How a nanobody meets a greasy, arginine-flanked face of a bacterial glycosyltransferase

The surface covered here is mostly helical: a nonpolar patch with charged residues around it. It belongs to a family 1 glycosyl transferase from an unclassified Mesorhizobium, and the sequence shown may be one domain of that protein. The binder is a nanobody, a single antibody domain that reaches its target mainly through three variable loops, CDR1, CDR2 and CDR3.

Target sequence: MLFIGHLGYPPNVDAAGRLARTILPRIRQALPDAKLVLAGRGPEPPVLALGGLPDVELVEDPESVAPLLSGAHLSIVPLRAGGGTRIKILEAMAWGVPVIATPLAAEGLGLVANDEVLLSASDEGLAAMAVQLSIDAGRRARQRVRAHQAVWARFGPQAIRDAIRIGLALESDGDDDQPSPSTP

Starting nanobody sequence: QVQLQESGGGLVQAGGSLRLSCAASGNLDDLLMTGWYRQAPGKERELVAGILLSFIIEYADSVKGRFTISRDNAKNTVYLQMNSLKPEDTAVYYCAVALLLPTGGGKARPYWGQGTQVTVSS

In silico complex, binder last:
């Protein structure tokens, strides 16, 4: 189970603490071999202390997310406040890593709940979903495929080309809030 | 807001090399894509190379094997190494980033540099 983020940012410190001290112990009641990887830059002392807990690994200042994502069975994003996690959700999905998140963490992405992502606002719900994905290989495989397809359809090379073409047309119509190569 | 500054363009003979740089400043927390586009006279702007989600790399077919995109995270700078240049590579090259909109259902907003001219003489 993987969580990636800036480990000195207070919402991520809260998420890491709940993962290690509440969510992981509840998952381990059903899955005694479950482990947590906390990865990111700038870990504050509360997060550093979590690295000393059994079945918790802290990876400080990783150069790349690729090795972490290719080794992960699922990604969990239990944020209750703040933003800046949406890119991490999309990265996990693009790597074929199933995502479990709070509704706040996935807000604004337009993802299909119970298909592309699993959503719960509670630590107990997040733990239950982690157990479900770990036990049900068929469910996990289906979510992996649907999440990867959604990311590729929305953020793949063709979708980026389409968004830039639309942006160029909007710049021609005088959108003042976005800089344009055709408008200084 | 995001600001982009390109450098490294110029005149080069066919078969030569150039390295373009794009330094980015501002809030990049929601960075979906960074890359290079080009526009030749009378043509549409086209993707040359891009990095999506920090690891998915895409090249235009016409530049595969000759161009390499890379990023220096410490400097917030993206590079385009252009080798084996051809006259048909002559264009204005634009650095671009796309940031996720807060509430746009996964939509992204592009930001563009001013462009740098690359001219490849035969």

Residues are numbered sequentially along each chain. On the target, Ile87, Leu90, Trp95, Phe155, Ile160 and Ile164 supply much of the nonpolar surface, while Arg86, Glu91 and Arg161 add charge. In the starting model, CDR1 and CDR3 of the nanobody meet around target Arg86, Ile87 and Phe155, and CDR2 reaches toward Glu91, Trp95 and Trp152. Every structure below, and every gain, loss or standstill, is a computed estimate, not a laboratory measurement. Each round compares its mutations with the parent sequence, the best design so far, and they are kept only if the result ranks better.

Q: What happens when two acidic residues trade lengths, Asp30Glu in CDR1 and Glu58Asp in CDR2? In the parent sequence, Asp30 forms a salt bridge with target Arg86, and Glu58 lies against target Pro157.

A: Predicted binding stays about the same, so the parent sequence is unchanged. Glu30 keeps the salt bridge and adds a side-chain hydrogen bond to the backbone of target Gly84; Asp58 keeps Pro157 and gains a salt bridge with target Arg161. Both mutations preserve the negative charge, which may be why little is lost, but the extra polar contacts bring no predicted gain.

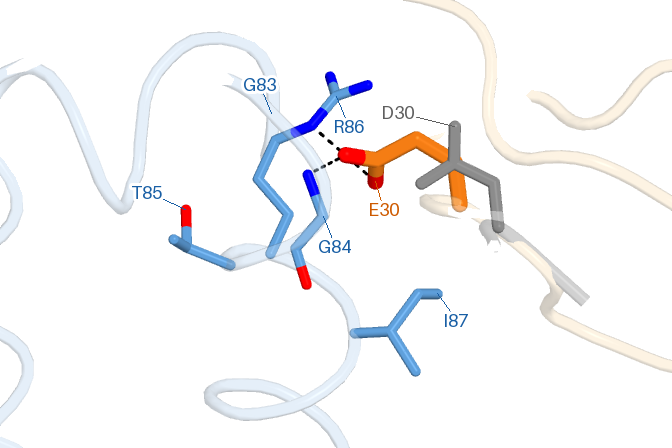
Close-up of Asp30Glu, with the old side chain in gray, the new one in orange, and target residues Gly83, Gly84, Thr85, Arg86 and Ile87 in blue. In every panel, a dashed line is a polar contact in that particular model; the description keeps to bonds found in a majority of the models.

Q: What does Gly104Ser do in CDR3? Gly104 comes only marginally near target Gly108.

A: This mutation ranks about level with the parent sequence, which stays as it is. Ser104 has the same marginal contact, so a small polar side chain probably has little to act on here.

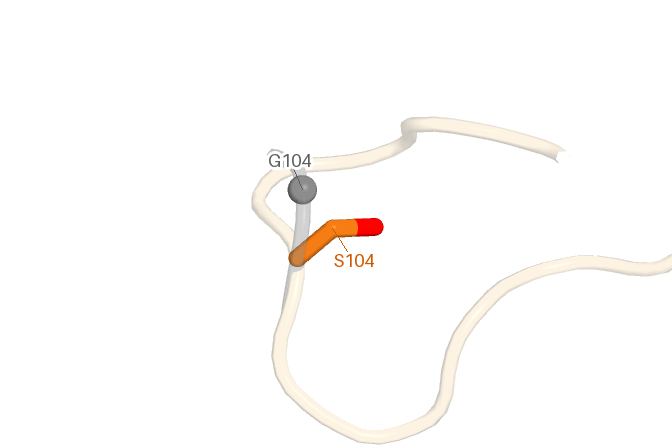
Close-up of Gly104Ser, with no target residue near enough to be drawn.

Q: How does a large aromatic ring fare in the middle of CDR3, in Leu100Trp? Leu100 rests against target Arg86, Ile87 and Phe155.

A: It is predicted to weaken binding, and Leu100 stays. The model cannot place the altered complex reliably, so no new contacts can be read from it. Tryptophan is much bulkier than leucine, and it may simply be too large for this spot.

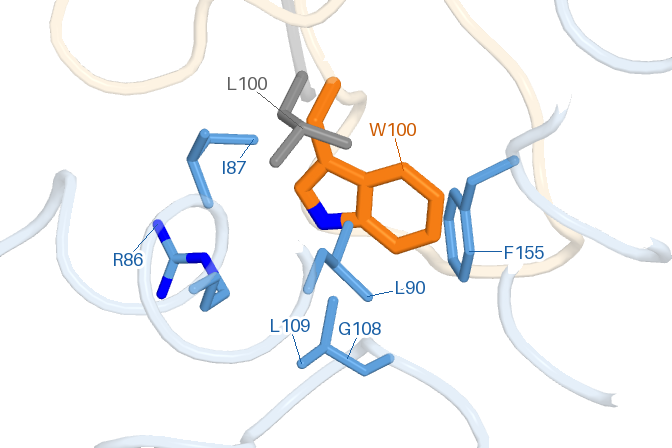
Close-up of Leu100Trp, with target residues Arg86, Ile87, Leu90, Gly108, Leu109 and Phe155.

Q: What if Leu32Ile in CDR1 is combined with Glu58Asp in CDR2? Leu32 touches target Ile87, Phe155 and Ile160; Glu58 touches target Pro157.

A: The pair is predicted to strengthen binding, and both mutations join the parent sequence. Ile32 keeps all three nonpolar contacts, Asp58 adds a salt bridge with target Arg161, and the nanobody shifts on the surface. The new charge pairing may help, but the two changes arrive together and neither can claim the gain.

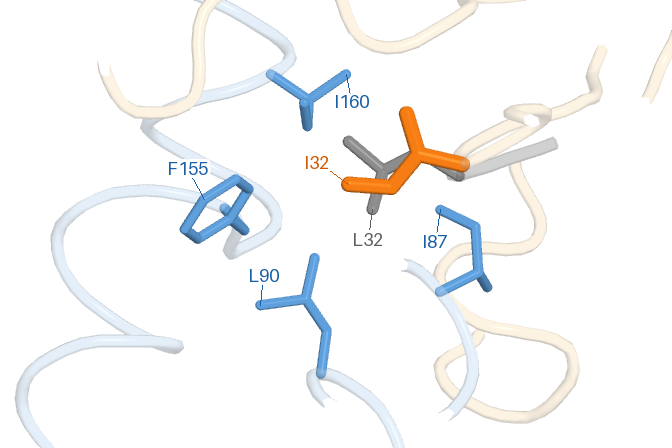
Close-up of Leu32Ile, with target residues Ile87, Leu90, Phe155 and Ile160.

Q: What follows from Asp58Glu in CDR2 together with Leu101Ile in CDR3? Asp58 touches target Pro157 and pairs with Arg161, while the backbone of Leu101 hydrogen-bonds to target Arg86.

A: Together they are predicted to impair binding, so Asp58 and Leu101 stay. Glu58 retains both of its contacts, but Ile101 has no lasting one. The pose shifts, and Gly105 and Gly106 gain backbone hydrogen bonds with target Gly108. Losing the Arg86 bond may matter, though the pairing leaves the cause open.

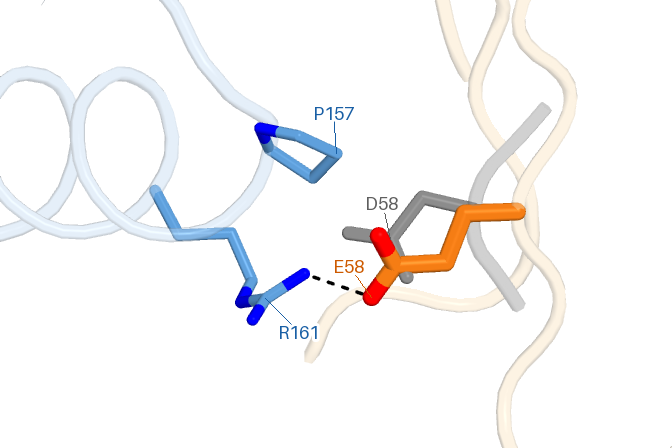
Close-up of Asp58Glu, with target residues Pro157 and Arg161.

Q: Can a more flexible, branched residue replace the proline late in CDR3, in Pro110Ile? Pro110 sits against target Ile164.

A: The mutation ranks worse, and Pro110 is retained. Ile110 finds target Ile160 and Leu170, and Gly106 gains a backbone bond with Gly108, but the pose shifts and Ile32 loses Ile87 and Ile160. The new nonpolar contacts may not repay those lost in CDR1.

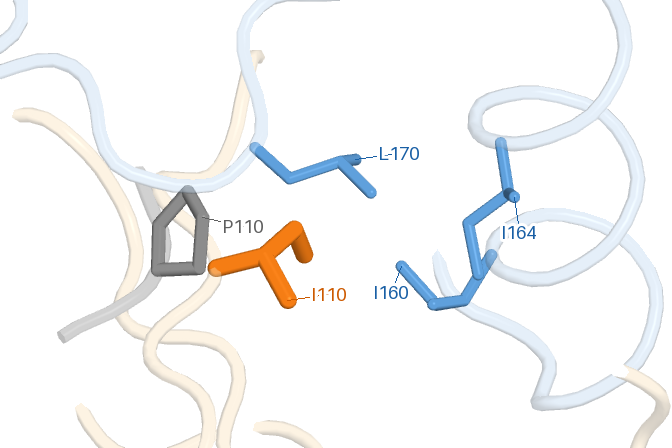
Close-up of Pro110Ile, with target residues Ile160, Ile164 and Leu170.

Q: What do Leu31Trp in CDR1 and Leu101Asp in CDR3 do together? Leu31 only grazes target Ile87; the backbone of Leu101 hydrogen-bonds to target Arg86.

A: The double mutation ranks far worse, and neither change is kept. Trp31 still only grazes Ile87, and Asp101 loses the Arg86 bond, ending up at the fringe of Gly108. Ile32 also loses Ile160, and Pro110 loses Ile164. These losses fit the result, but do not show which mutation causes it.

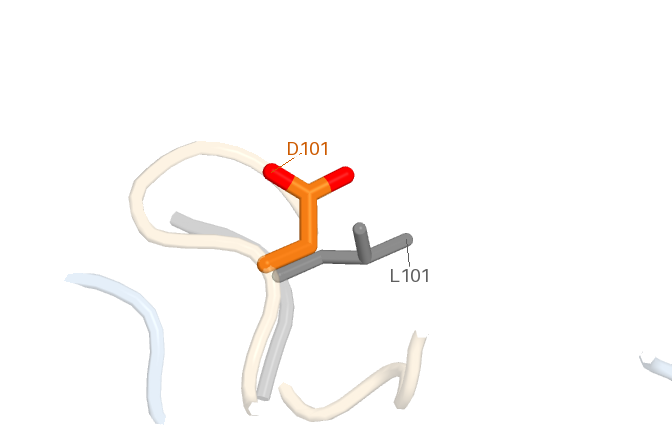
Close-up of Leu101Asp, with no target residue near enough to be drawn.

Q: What does a slightly larger nonpolar side chain do in CDR3, in Ala108Val? Ala108 has only a slight contact with target Ala163.

A: This one is predicted to improve binding, and Val108 enters the parent sequence. Val108 now sits firmly against Ala163, and the backbone of Tyr59 gains a hydrogen bond to target Arg161, although Pro110 loses Ile164. The likely reason is the added nonpolar surface facing a nonpolar neighbor.

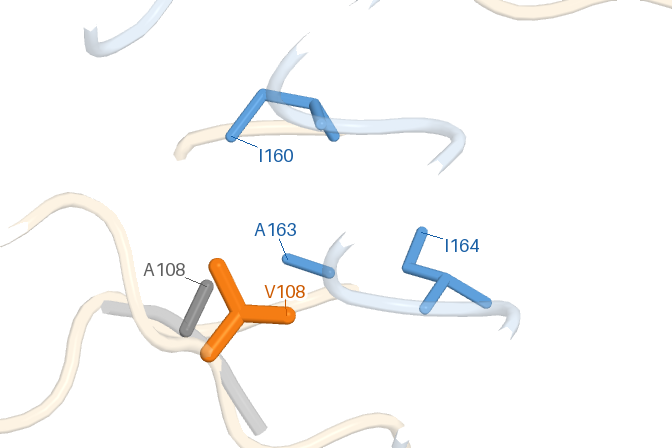
Close-up of Ala108Val, with target residues Ile160, Ala163 and Ile164.

Q: What if the nonpolar residue at the edge of CDR1 becomes charged, in Leu31Glu? Leu31 is only marginally in contact with target Ile87.

A: Predicted binding is essentially unchanged, and Leu31 stays. Glu31 remains just as marginal, while neighboring Asp29 loses its contact with target Gly83. A side chain this loosely engaged probably has little influence.

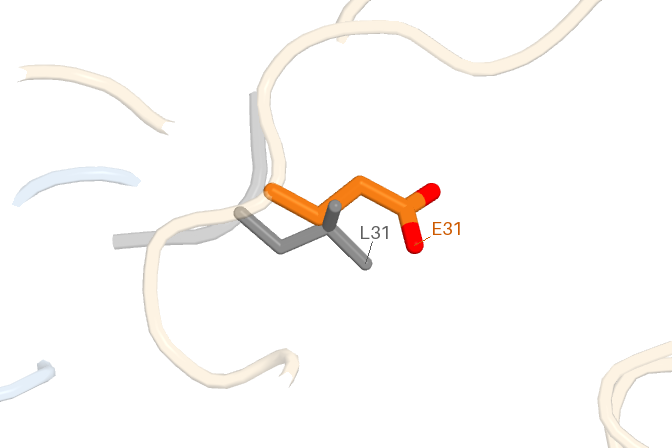
Close-up of Leu31Glu, with no target residue near enough to be drawn.

Q: What happens with Tyr59Gly in CDR2 and Leu100Thr in CDR3? The backbone of Tyr59 hydrogen-bonds to target Arg161. Leu100 touches target Arg86, Ile87 and Phe155, and its backbone also bonds to Arg86.

A: The combination is predicted to weaken binding by a large margin, so both original residues stay. Gly59 has no lasting contact, and Thr100 keeps only Phe155. The pose shifts; Leu52 and Phe55 gain aromatic neighbors, but Ile32, Arg45 and Leu47 each lose a contact. Threonine is smaller and more polar than leucine, which may suit this nonpolar spot poorly, but Tyr59Gly could share the blame.

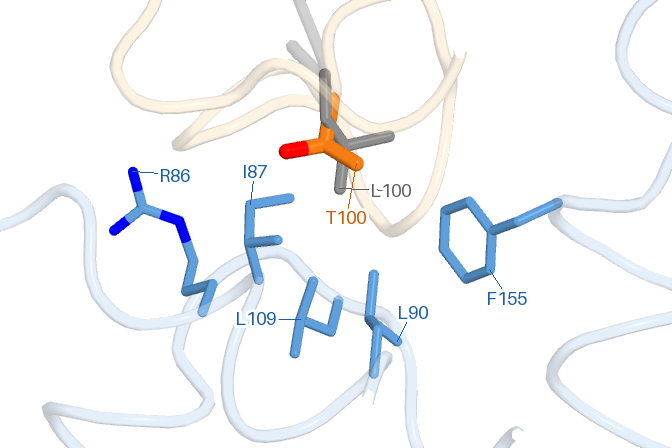
Close-up of Leu100Thr, with target residues Arg86, Ile87, Leu90, Leu109 and Phe155.

Q: How much do Arg109Met and Tyr111Ser change at the end of CDR3? Arg109 skims target Thr183, and Tyr111 has no lasting contact.

A: The pair ranks about even with the parent sequence, which is left alone. Neither Met109 nor Ser111 holds a lasting contact, so there was probably little interaction to lose.

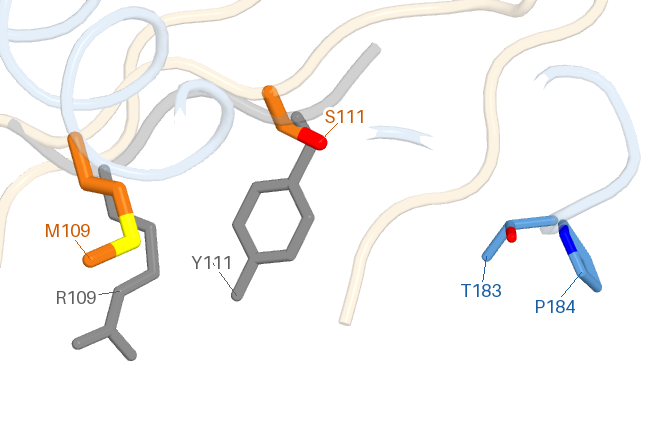
Close-up of Arg109Met and Tyr111Ser, with target residues Thr183 and Pro184.

Q: What does a polar side chain do in CDR2, in Leu53Asn? Leu53 lies against target Leu90.

A: It is predicted to impair binding, and Leu53 is retained. Asn53 makes only faint contact with Leu90, Glu91 and Phe155. Val108 gains Ile164, but Leu52 loses Pro157. A polar amide probably suits this nonpolar neighborhood less well than leucine.

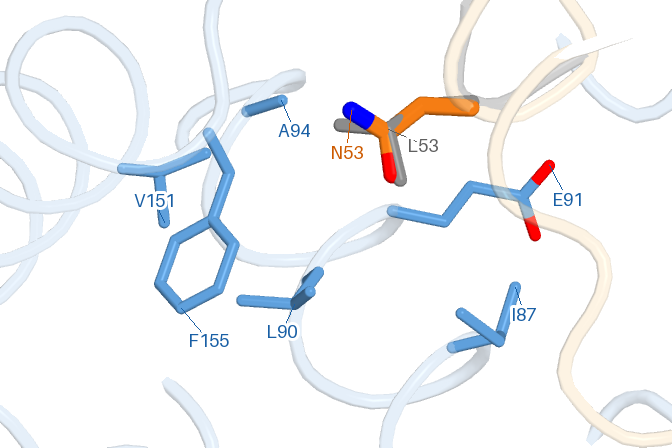
Close-up of Leu53Asn, with target residues Ile87, Leu90, Glu91, Ala94, Val151 and Phe155.

Q: What comes of Asp29Gln in CDR1 with Ile56Tyr in CDR2? Asp29 touches target Gly83, and Ile56 touches target Trp152 and Pro157.

A: The double mutation ranks worse and is set aside. Gln29 moves to target Gly84, and Tyr56 keeps both of its neighbors. Elsewhere, Phe55 loses Glu91, Asp58 loses Pro157, and the backbone of Tyr59 loses Arg161. The bulkier Tyr56 may disturb the rest of CDR2, but the pair cannot be separated.

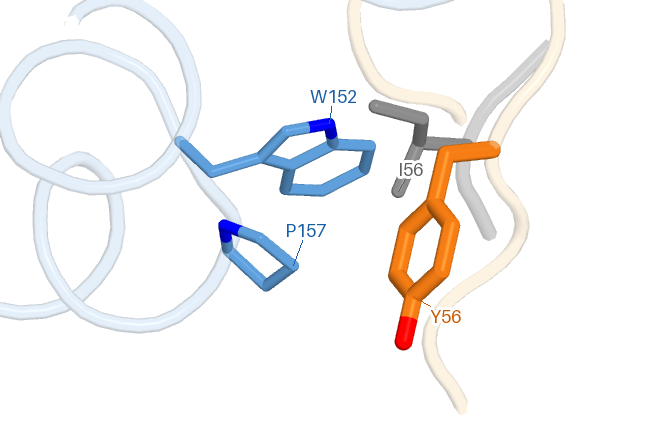
Close-up of Ile56Tyr, with target residues Trp152 and Pro157.

Q: What if a long side chain in CDR1 is cut back, in Met33Ala? Met33 rests on target Ile160.

A: The shorter residue is predicted to weaken binding, and Met33 stays. Ala33 barely reaches Ile160, so the likely cost is lost nonpolar contact.

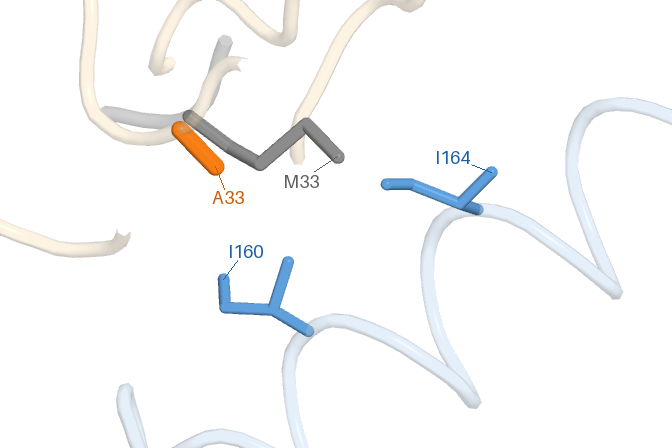
Close-up of Met33Ala, with target residues Ile160 and Ile164.

Q: What does an aromatic residue bring to CDR3 in Pro102Tyr? Pro102 is only loosely near target Arg86 and Gly108.

A: It ranks about the same, and Pro102 stays. Tyr102 touches Arg86 and Glu107, while Val108, Pro110 and Trp112 also gain contacts. Why these additions bring no predicted gain is not clear from the contacts.

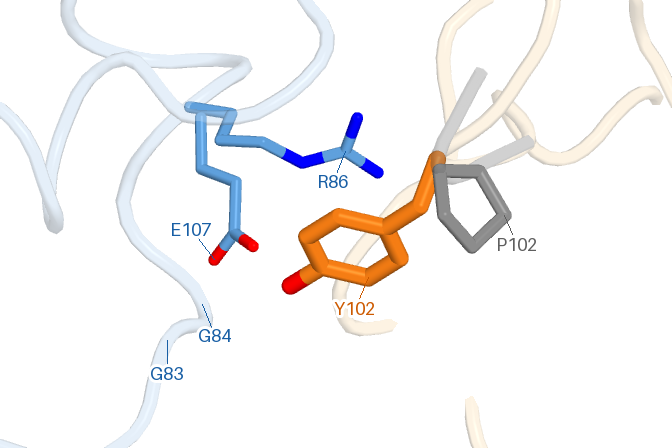
Close-up of Pro102Tyr, with target residues Gly83, Gly84, Arg86 and Glu107.

Q: And Thr34Met, in CDR1? Thr34 has no lasting contact with the target.

A: Predicted binding hardly moves, and Thr34 stays. Met34 makes no lasting contact either, which fits a position that does not meet the target directly.

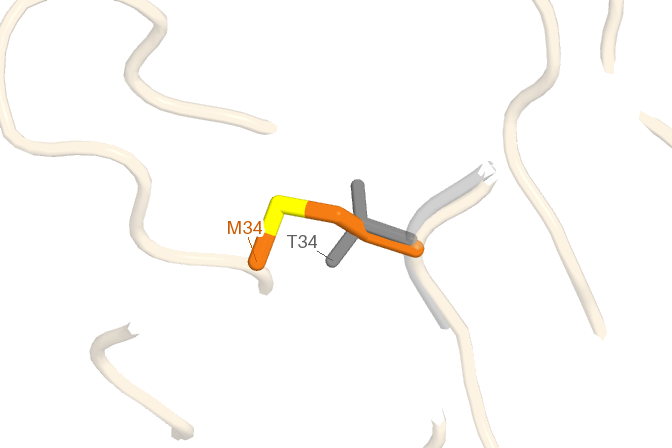
Close-up of Thr34Met, with no target residue near enough to be drawn.

The best design overall is therefore the starting nanobody with Leu32Ile, Glu58Asp and Ala108Val. It ranks far better than the start, though its modelled interface is only moderately confident, and whether it really binds is unknown.

Final nanobody sequence: QVQLQESGGGLVQAGGSLRLSCAASGNLDDLIMTGWYRQAPGKERELVAGILLSFIIDYADSVKGRFTISRDNAKNTVYLQMNSLKPEDTAVYYCAVALLLPTGGGKVRPYWGQGTQVTVSS

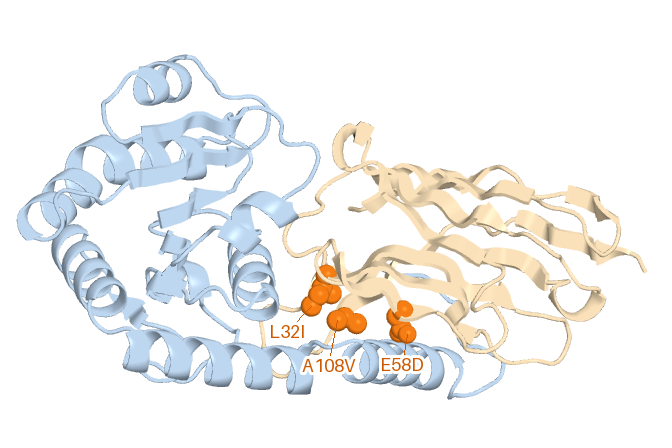
The whole final complex, with the target in pale blue, the nanobody in pale orange, and the side chains that differ from the start as orange spheres.

What does this target want from a binder? The predictions favor nonpolar side chains of the right size over its greasy patch. Leucine at 100 ranks above tryptophan, and above threonine in a paired test; leucine at 53 ranks above asparagine, and methionine at 33 above alanine. Valine at 108 ranks above alanine, and proline at 110 above isoleucine. At 32, leucine and isoleucine make the same contacts, so the preference for isoleucine is unproven.

Acidic residues suit the arginines: position 30 can pair with Arg86 as aspartate or glutamate, and position 58 can pair with Arg161 as either, with no clear winner between them. The backbone bond from Leu101 to Arg86 looks worth protecting, since both mutations that lose it rank worse, though each came with a partner. The predictions advise against polar or undersized side chains in the nonpolar core, and against oversized ones at 100. Positions 34 and 104 tolerate the single changes tried, as does 31 with glutamate, and are less promising places to seek large gains.